Mutating a nanobody against a bacterial cytidine deaminase

The starting design is a 125-residue nanobody that rests its three binding loops, the CDRs, on a largely helical surface of the CMP/dCMP-type deaminase domain of Actinobacillus succinogenes cytidine deaminase. All structures and binding effects described here are computed predictions, and none has been measured.

Target sequence: THADPLVQAAADAAEQAYAPYSRALSGVALQVGTQSITGRYAENAAFNPSFLPLQCALNYRRLSGLSDVPVSRIVMAESQGGLSHRSITEQLAHSYLGLEIEYFAL

Starting nanobody: QVQLVESGGGSVQAGGSLRLSCAASGRTFSLAEMAWFRQAPGKERENVAVILSKVPLTYYAESVKGRFTISRDNAKNTVYLQMNSLKPEDTAVYYCAAVEELLLGLLRESDVDYWGQGTQVTVSS

Folding the sequences together gives this model.
């Protein structure tokens, strides 16, 4: 329902997250050149190796041959009331990509 | 242009502990992740732990979770592996590894950009 397609993509990814244990739904959408790439949270019963949304999106970018195309935006959408992935996602984006995330509560 | 030097290996009785060190030198600013792998005789080299350079995020193989701890000292460009409750099955050559690309998660051998020479760990029953 959002006019910005990237925000909508992040929200859609969060709705598709696999979080049967924590119910902590989150997703990200990356702007990579003219394309968008999404990643959703995928939980494992053992909390390692659960997959952060940004991890999934960056892996997809790499496997798609786009590692040399800069990421220009990171949008994160996340359900409220549970364990939040916001802080670690912000740290990854800042420290490794030099970006601030655009965060949207669901 | 990164050199990795492991130390701290040796022999120990089952149930004991060892701490491995990996000193990195050269263009260490380019590294996104550092890791420990091990190779037991006749086995493929396997990733046991990963630590990110800039955020407090670590990953462990299931076989070592709860017993091994990866950590780093940024001032010394050194990564450690604290190995507790050692078992004979932990006997292997342990290798320090480093990766320039941010991959997030356990690593495949083919993901690694730089390897150390390895240090032997032997756990006797």
């Amino acid at each position: 329902t959002h006019a910005d397609p990237l925000v909508q993509a992040a929200a859609d990814a969060a709705e598709q997250a696999y979080a049967p244990y924590s119910r902590a739904l989150s997703g990200v959408a990356l702007q990579v050149g003219t394309q968008s790439i999404t990643g959703r949270y995928a939980e494992n019963a053992a909390f390692n190796p659960s997959f952060l949304p940004l991890q999934c999106a960056l892996n997809y970018r790499r496997l798609s041959g786009l590692s040399d195309v800069p990421v220009s935006r990171i949008v994160m959408a996340e359900s409220q009331g549970g364990l939040s992935h916001r802080s670690i996602t912000e740290q990854l984006a800042h420290s490794y990509l030099g970006l601030e995330i655009e965060y949207f509560a669901l | 242009q990164v050199q990795l030097v492991e130390s701290g290996g040796g022999s120990v009785q089952a149930g004991g502990s060892l701490r491995l060190s990996c000193a990195a030198s050269g263009r260490t600013f380019s590294l996104a992740e550092m890791a420990w792998f091990r190779q037991a005789p006749g086995k493929e080299r396997e990733n046991v732990a990963v630590i990110l350079s800039k955020v407090p995020l670590t990953y462990y193989a299931e076989s070592v979770k709860g017993r091994f701890t990866i950590s780093r000292d940024n001032a010394k460009n050194t990564v450690y592996l604290q190995m507790n409750s050692l078992k004979p099955e932990d006997t292997a050559v342990y290798y320090c590894a480093a990766v320039e690309e941010l991959l997030l998660g356990l690593l495949r051998e083919s993901d690694v950009d730089y390897w150390g020479q390895g240090t032997q760990v032997t756990v006797s029953s």

Numbering runs sequentially along each chain, without an antibody scheme. Target residues are always labelled as such, and all others belong to the binder.

Target Y96 forms backbone hydrogen bonds with A32 in CDR1 and with S53 and K54 in CDR2, while A32, L52, K54, V55 and L102 pack around it. In CDR3, E101 and L103 lie against target R62, and L104 meets target Q55 and L92. Each candidate is made from, and compared with, the best design so far, called the parent.

L102→M with L104→S is predicted to weaken binding greatly. In the parent, L102 leans on target Y96, and L104 packs against target Q55 and L92. Serine offers little nonpolar surface and methionine is more flexible than leucine, so either could loosen CDR3. The candidate has no reliable pose to show which.

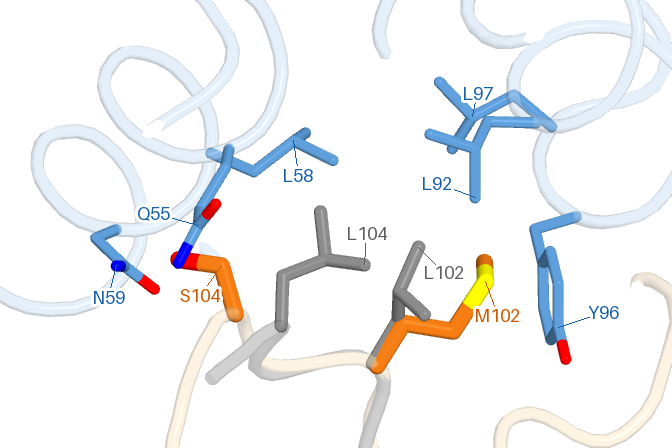
L102→M and L104→S are overlaid on the parent's pose near target Q55, L92 and Y96, with old side chains gray, new ones orange and target residues blue. Each close-up shows one of several predicted models, with close polar atoms joined by dashes; only those that persist from model to model count as bonds in the text.

S53→L with G105→K makes the nanobody bind much worse in the prediction. S53 bonds to target Y96 through the backbone, and G105 in CDR3 only grazes target Q55. Both replacements add bulk that the loops may not accommodate, although their new contacts are uncertain.

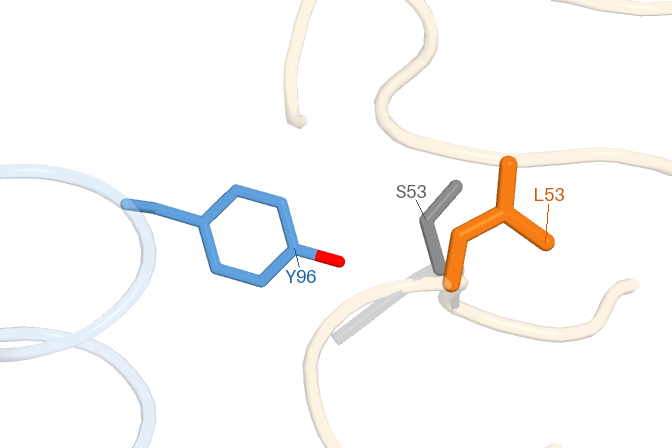
S53→L is overlaid on the parent's pose beside target Y96.

S53→N with L104→E is likely a large setback. Glutamate puts a charge where leucine meets target Q55 and L92, and burying an unpaired charge is generally costly. That remains an inference, since the complex is poorly defined and position 53 changes too.

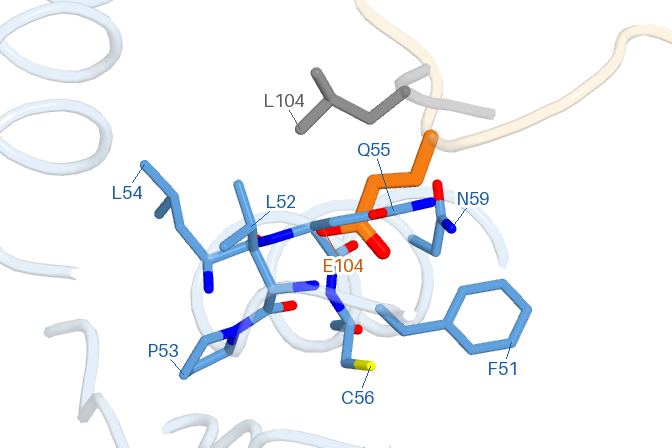
L104→E is placed in the parent's pose near target F51, Q55 and N59.

L57→K with L104→V sharply weakens predicted binding. L57 in CDR2 sits at the edge of a nonpolar patch formed by target L52, I88 and L92, unpromising company for lysine. Valine keeps position 104 hydrophobic but shortens its reach. Without a dependable pose, both explanations stay open.

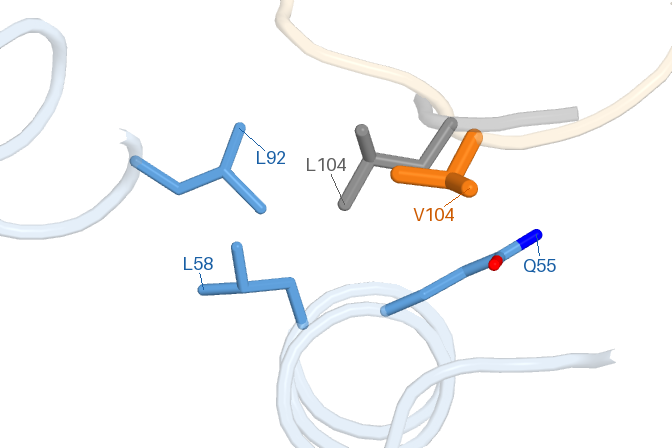
L104→V is overlaid on the parent's pose near target Q55, L58 and L92.

With V55→S and P56→G, the nanobody is expected to bind far worse. V55 nestles against target Q91, L92 and Y96, while P56 just brushes target Q91. The new arrangement is unresolved, but the pair plausibly removes hydrophobic packing while making CDR2 floppier.

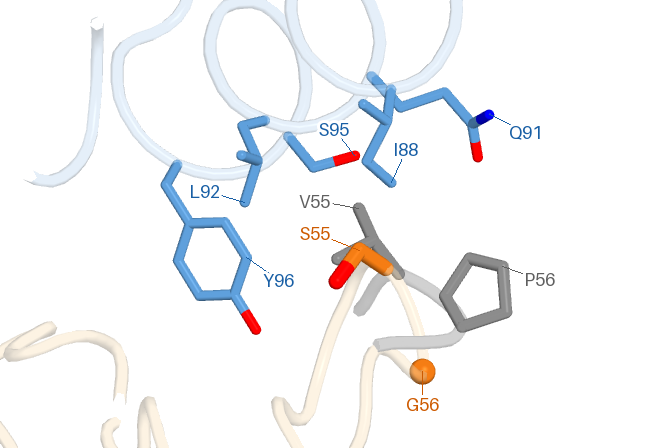
V55→S and P56→G appear in the parent's pose near target Q91, L92 and Y96.

Y59→K with R108→K is likely a setback. Y59 in CDR2 makes only glancing contact with target Q55, and R108 in CDR3 has no consistent partner. These sparse contacts do not explain the loss, and the candidate cannot be placed with confidence.

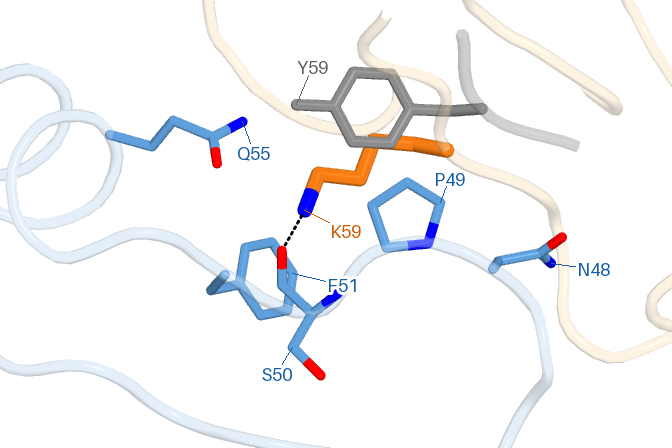
Y59→K is shown near target N48, P49, F51 and Q55.

L52→M with L102→Y is computed to weaken binding severely. The two leucines press on target Y96 from different loops. No trustworthy pose emerges, but the result suggests that shape matters around this ring, since both replacements retain considerable nonpolar surface.

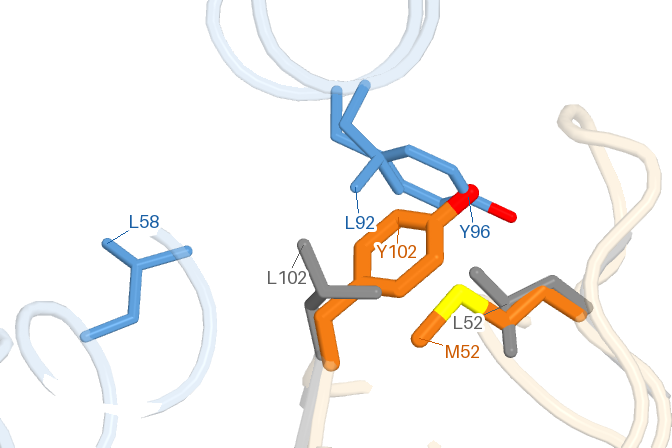
L52→M and L102→Y are overlaid on the parent's pose near target L58, L92 and Y96.

L57→I with L103→Q makes the nanobody bind far better in the prediction. Q103 keeps leucine's packing against target R62 and adds a hydrogen bond, as suits an amide beside arginine's donor groups. I57 remains peripheral, lightly touching target P49, L52, Q55 and I88. Elsewhere, Y59 gains packing against target N48, and L102 gains a backbone hydrogen bond to target R62. The new bonds are a plausible cause, though neither mutation is tested alone. This candidate becomes the parent.

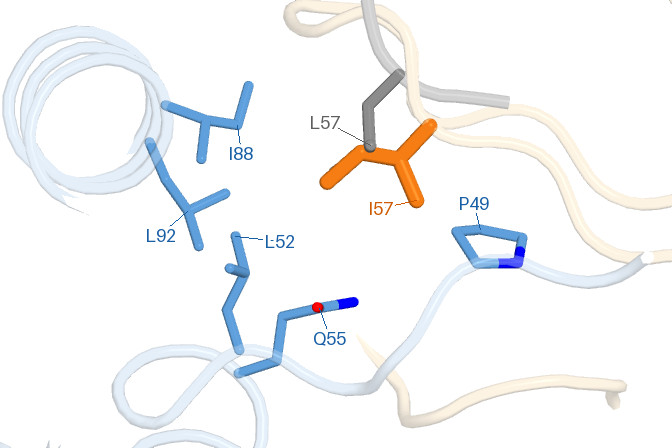
L57→I is shown with target P49, L52, Q55, I88 and L92.

K54→V with L104→S is likely a major setback. In the new parent, K54 lies along target S95 and Y96, and L104 now sits against target F51, Q55 and N59. Both replacements are shorter and may give up that packing, though their placement is uncertain.

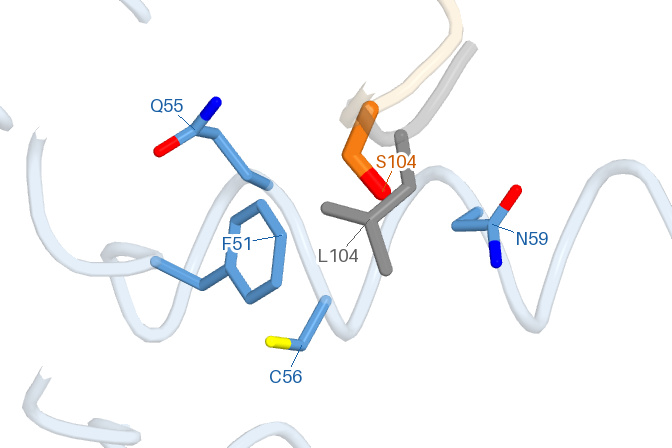
L104→S is placed in the parent's pose near target F51, Q55, C56 and N59.

L52→I with T58→V greatly weakens modelled binding. L52 contacts target Y96, while T58 in CDR2 skims target N48 and P49. Isoleucine moves a branch closer to the backbone, and valine replaces a hydroxyl with a methyl. No reliable pose explains why such modest changes cost so much.

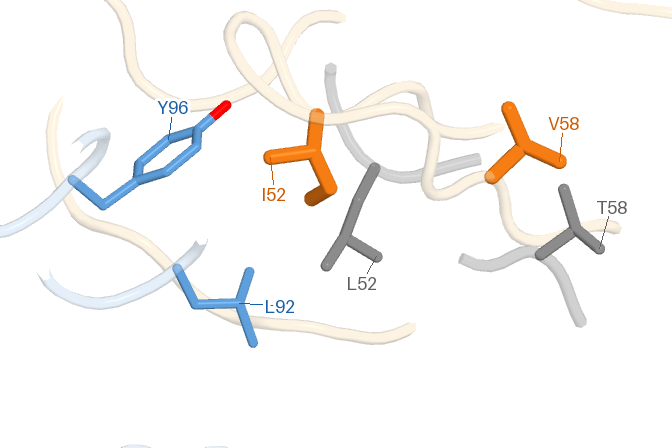
L52→I and T58→V are shown with target L92 and Y96.

With Q103→T and G105→R, the nanobody is predicted to bind much worse. Threonine may be too short to reproduce glutamine's hydrogen bond to target R62. Arginine also brings bulk and charge where glycine just reaches target F51. The new contacts cannot be assigned.

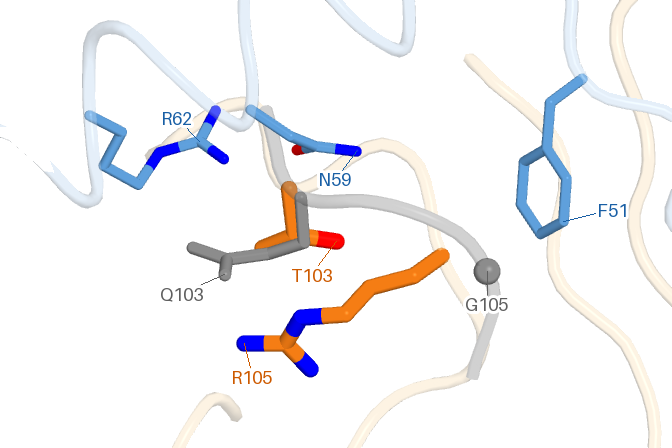
Q103→T and G105→R are shown near target F51, N59 and R62.

P56→D with R108→P is likely an improvement. P56 lightly touches target I88 and Q91, whereas D56 has no lasting contact, and position 108 has none before or after. Contacts at these positions therefore do not explain the gain, though removing one proline and adding another could alter the loops' preferred shapes. Both mutations are carried forward into the new parent.

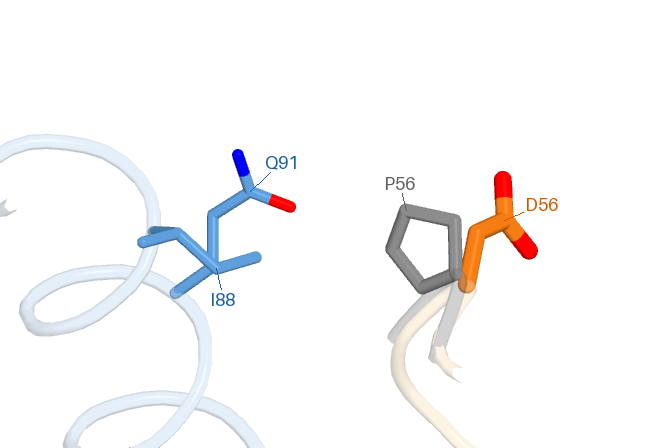
P56→D is shown near target I88 and Q91.

Q103→L with G105→K is predicted to weaken binding markedly, leaving no well-defined pose. In this parent Q103 packs against target R62 without the earlier hydrogen bond, and G105 grazes target F51. Restoring leucine removes a polar neighbor for that arginine, while lysine may crowd the space that glycine leaves free.

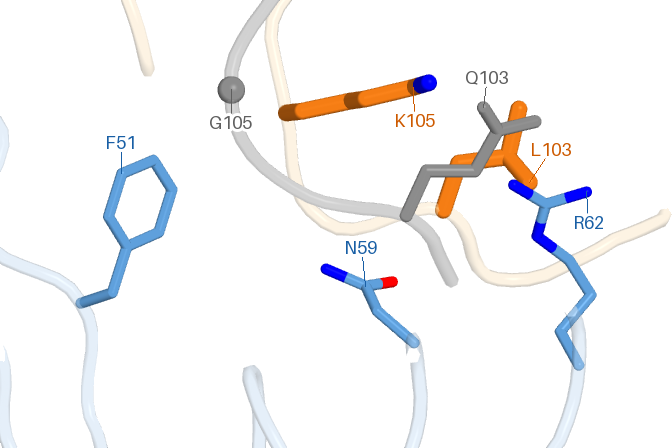
Q103→L and G105→K are shown with target F51, N59 and R62.

S53→R with Q103→Y makes the modelled nanobody bind worse. R53 retains the backbone hydrogen bond to target Y96, and Y103 still rests against target R62. Because both contacts survive, they do not account for the decline. Keeping a contact evidently does not guarantee an equally good fit.

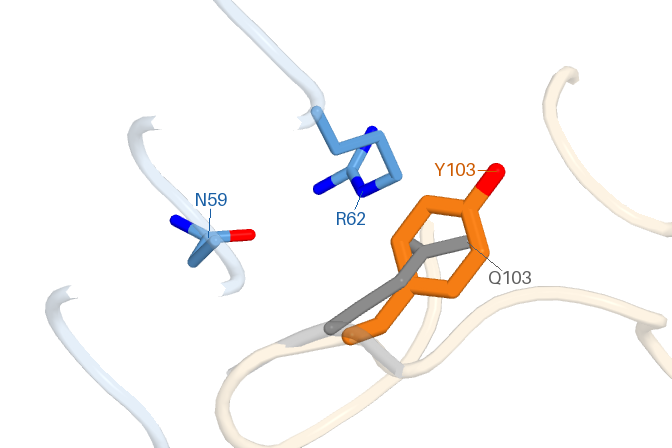
Q103→Y is shown beside target N59 and R62.

Y59→K with L104→N is likely a large setback. Y59 now covers target N48, P49 and F51 and hydrogen-bonds to target Q55, while L104 fits against target F51, Q55, C56 and N59. The candidate's pose is uncertain, but charged and polar replacements probably strip packing from this shared patch.

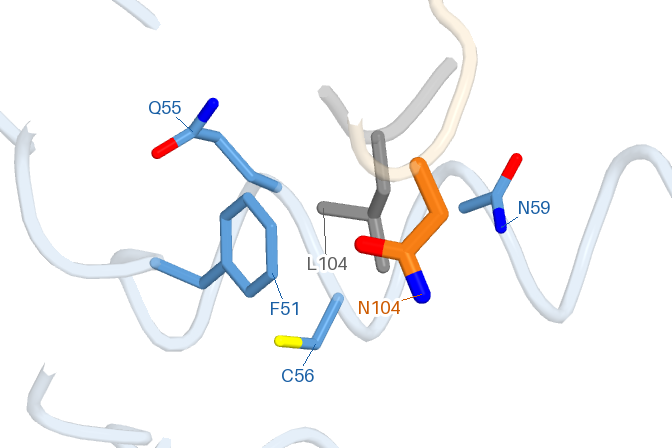
L104→N is overlaid on the parent's pose near target F51, Q55, C56 and N59.

V55→P with G105→R strongly weakens computed binding. V55 sits among target I88, Q91, L92 and Y96. Proline is nonpolar too, but it restricts the backbone and could distort CDR2, while arginine may not fit beside target F51. No dependable structure separates these possibilities.

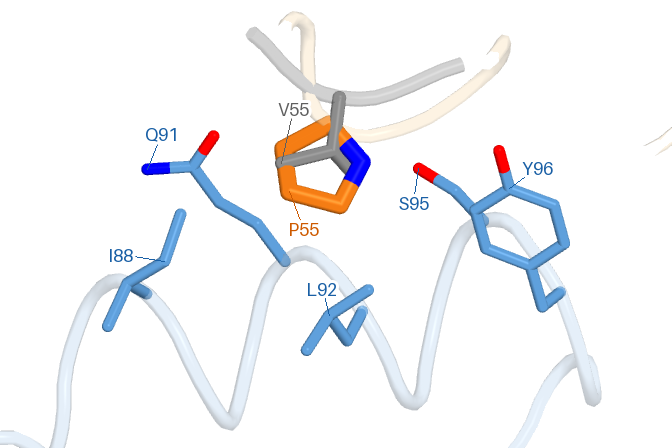
V55→P is placed in the parent's pose near target I88, Q91, L92 and Y96.

With S53→N and G105→H, the nanobody is expected to bind far worse. Asparagine might disturb the loop shape behind the backbone bond to target Y96, and histidine puts a ring where glycine approaches target F51. Both ideas are tentative because the pose is unresolved.

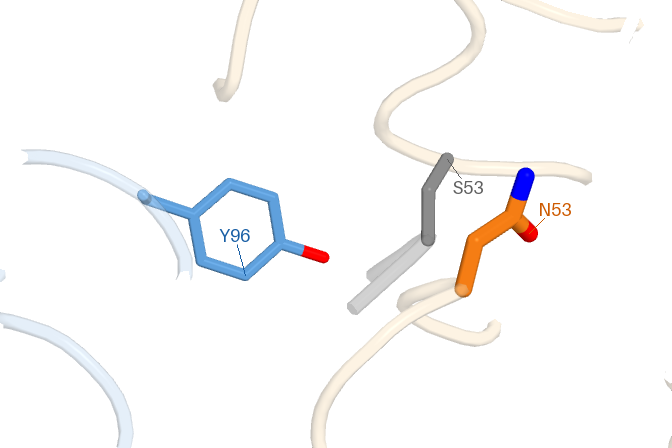
S53→N is shown beside target Y96.

Y59→H with D111→K is likely a severe setback. D111 in CDR3 forms a salt bridge with target R62, so lysine would replace attraction with repulsion. The smaller histidine may also miss tyrosine's packing and its bond to target Q55. With no reliable pose, the loss cannot be divided between them.

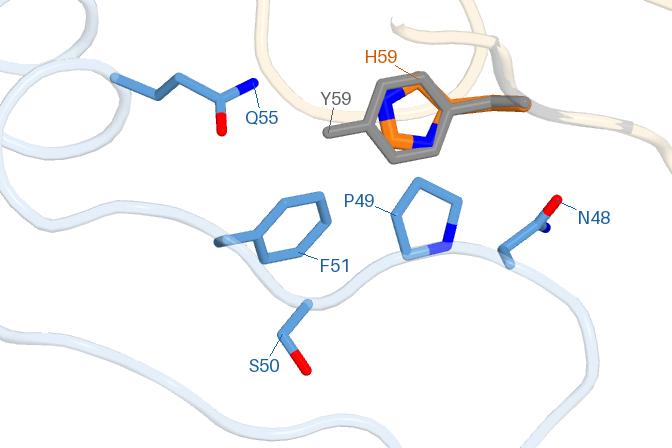
Y59→H is overlaid on the parent's pose near target N48, P49, F51 and Q55.

The best design overall carries P56→D, L57→I, L103→Q and R108→P. It is predicted to bind far better than the starting design, and its interface is modelled with moderate confidence.

Final nanobody: QVQLVESGGGSVQAGGSLRLSCAASGRTFSLAEMAWFRQAPGKERENVAVILSKVDITYYAESVKGRFTISRDNAKNTVYLQMNSLKPEDTAVYYCAAVEELQLGLLPESDVDYWGQGTQVTVSS

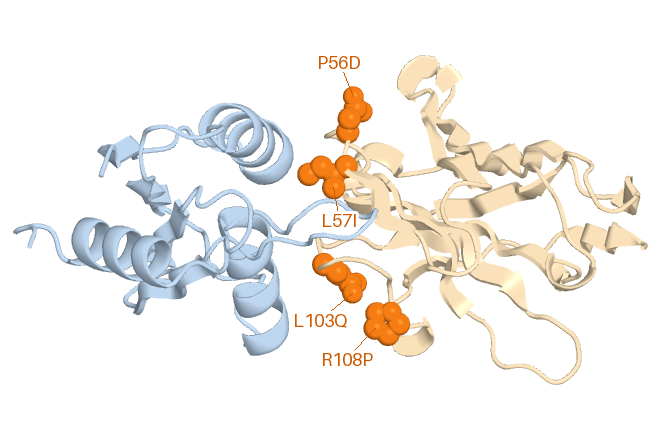
The whole complex shows the target in pale blue and the binder in pale orange, with side chains that differ from the start as orange spheres.

The predictions favor a binder that engages three neighboring areas, although paired mutations make each single-position preference an inference. The first centers on target Y96. A32, S53 and K54 supply backbone hydrogen bonds there, while K54, V55 and L102 supply packing. Compact, nonpolar valine at 55 and leucines at 52 and 102 are worth keeping, since even similar replacements appear in much poorer candidates.

The second surrounds target F51 and Q55. It appears to want leucine at 104 and tyrosine at 59, whose ring can pack while its hydroxyl can hydrogen-bond. Framework residues Y60 and K65 extend this surface to target F47. Every candidate with a smaller, polar or charged residue at 104 fares far worse, as does every one that replaces G105 with a large side chain.

The third is target R62, met by packing from E101 and Q103, a backbone hydrogen bond with L102 and a salt bridge with D111. The predictions favor glutamine at 103 and an acidic side chain at 111, and disfavor positive charge at 105 or 111. They leave more room for change at positions 56, 57 and 108, which make little or no direct contact with the target.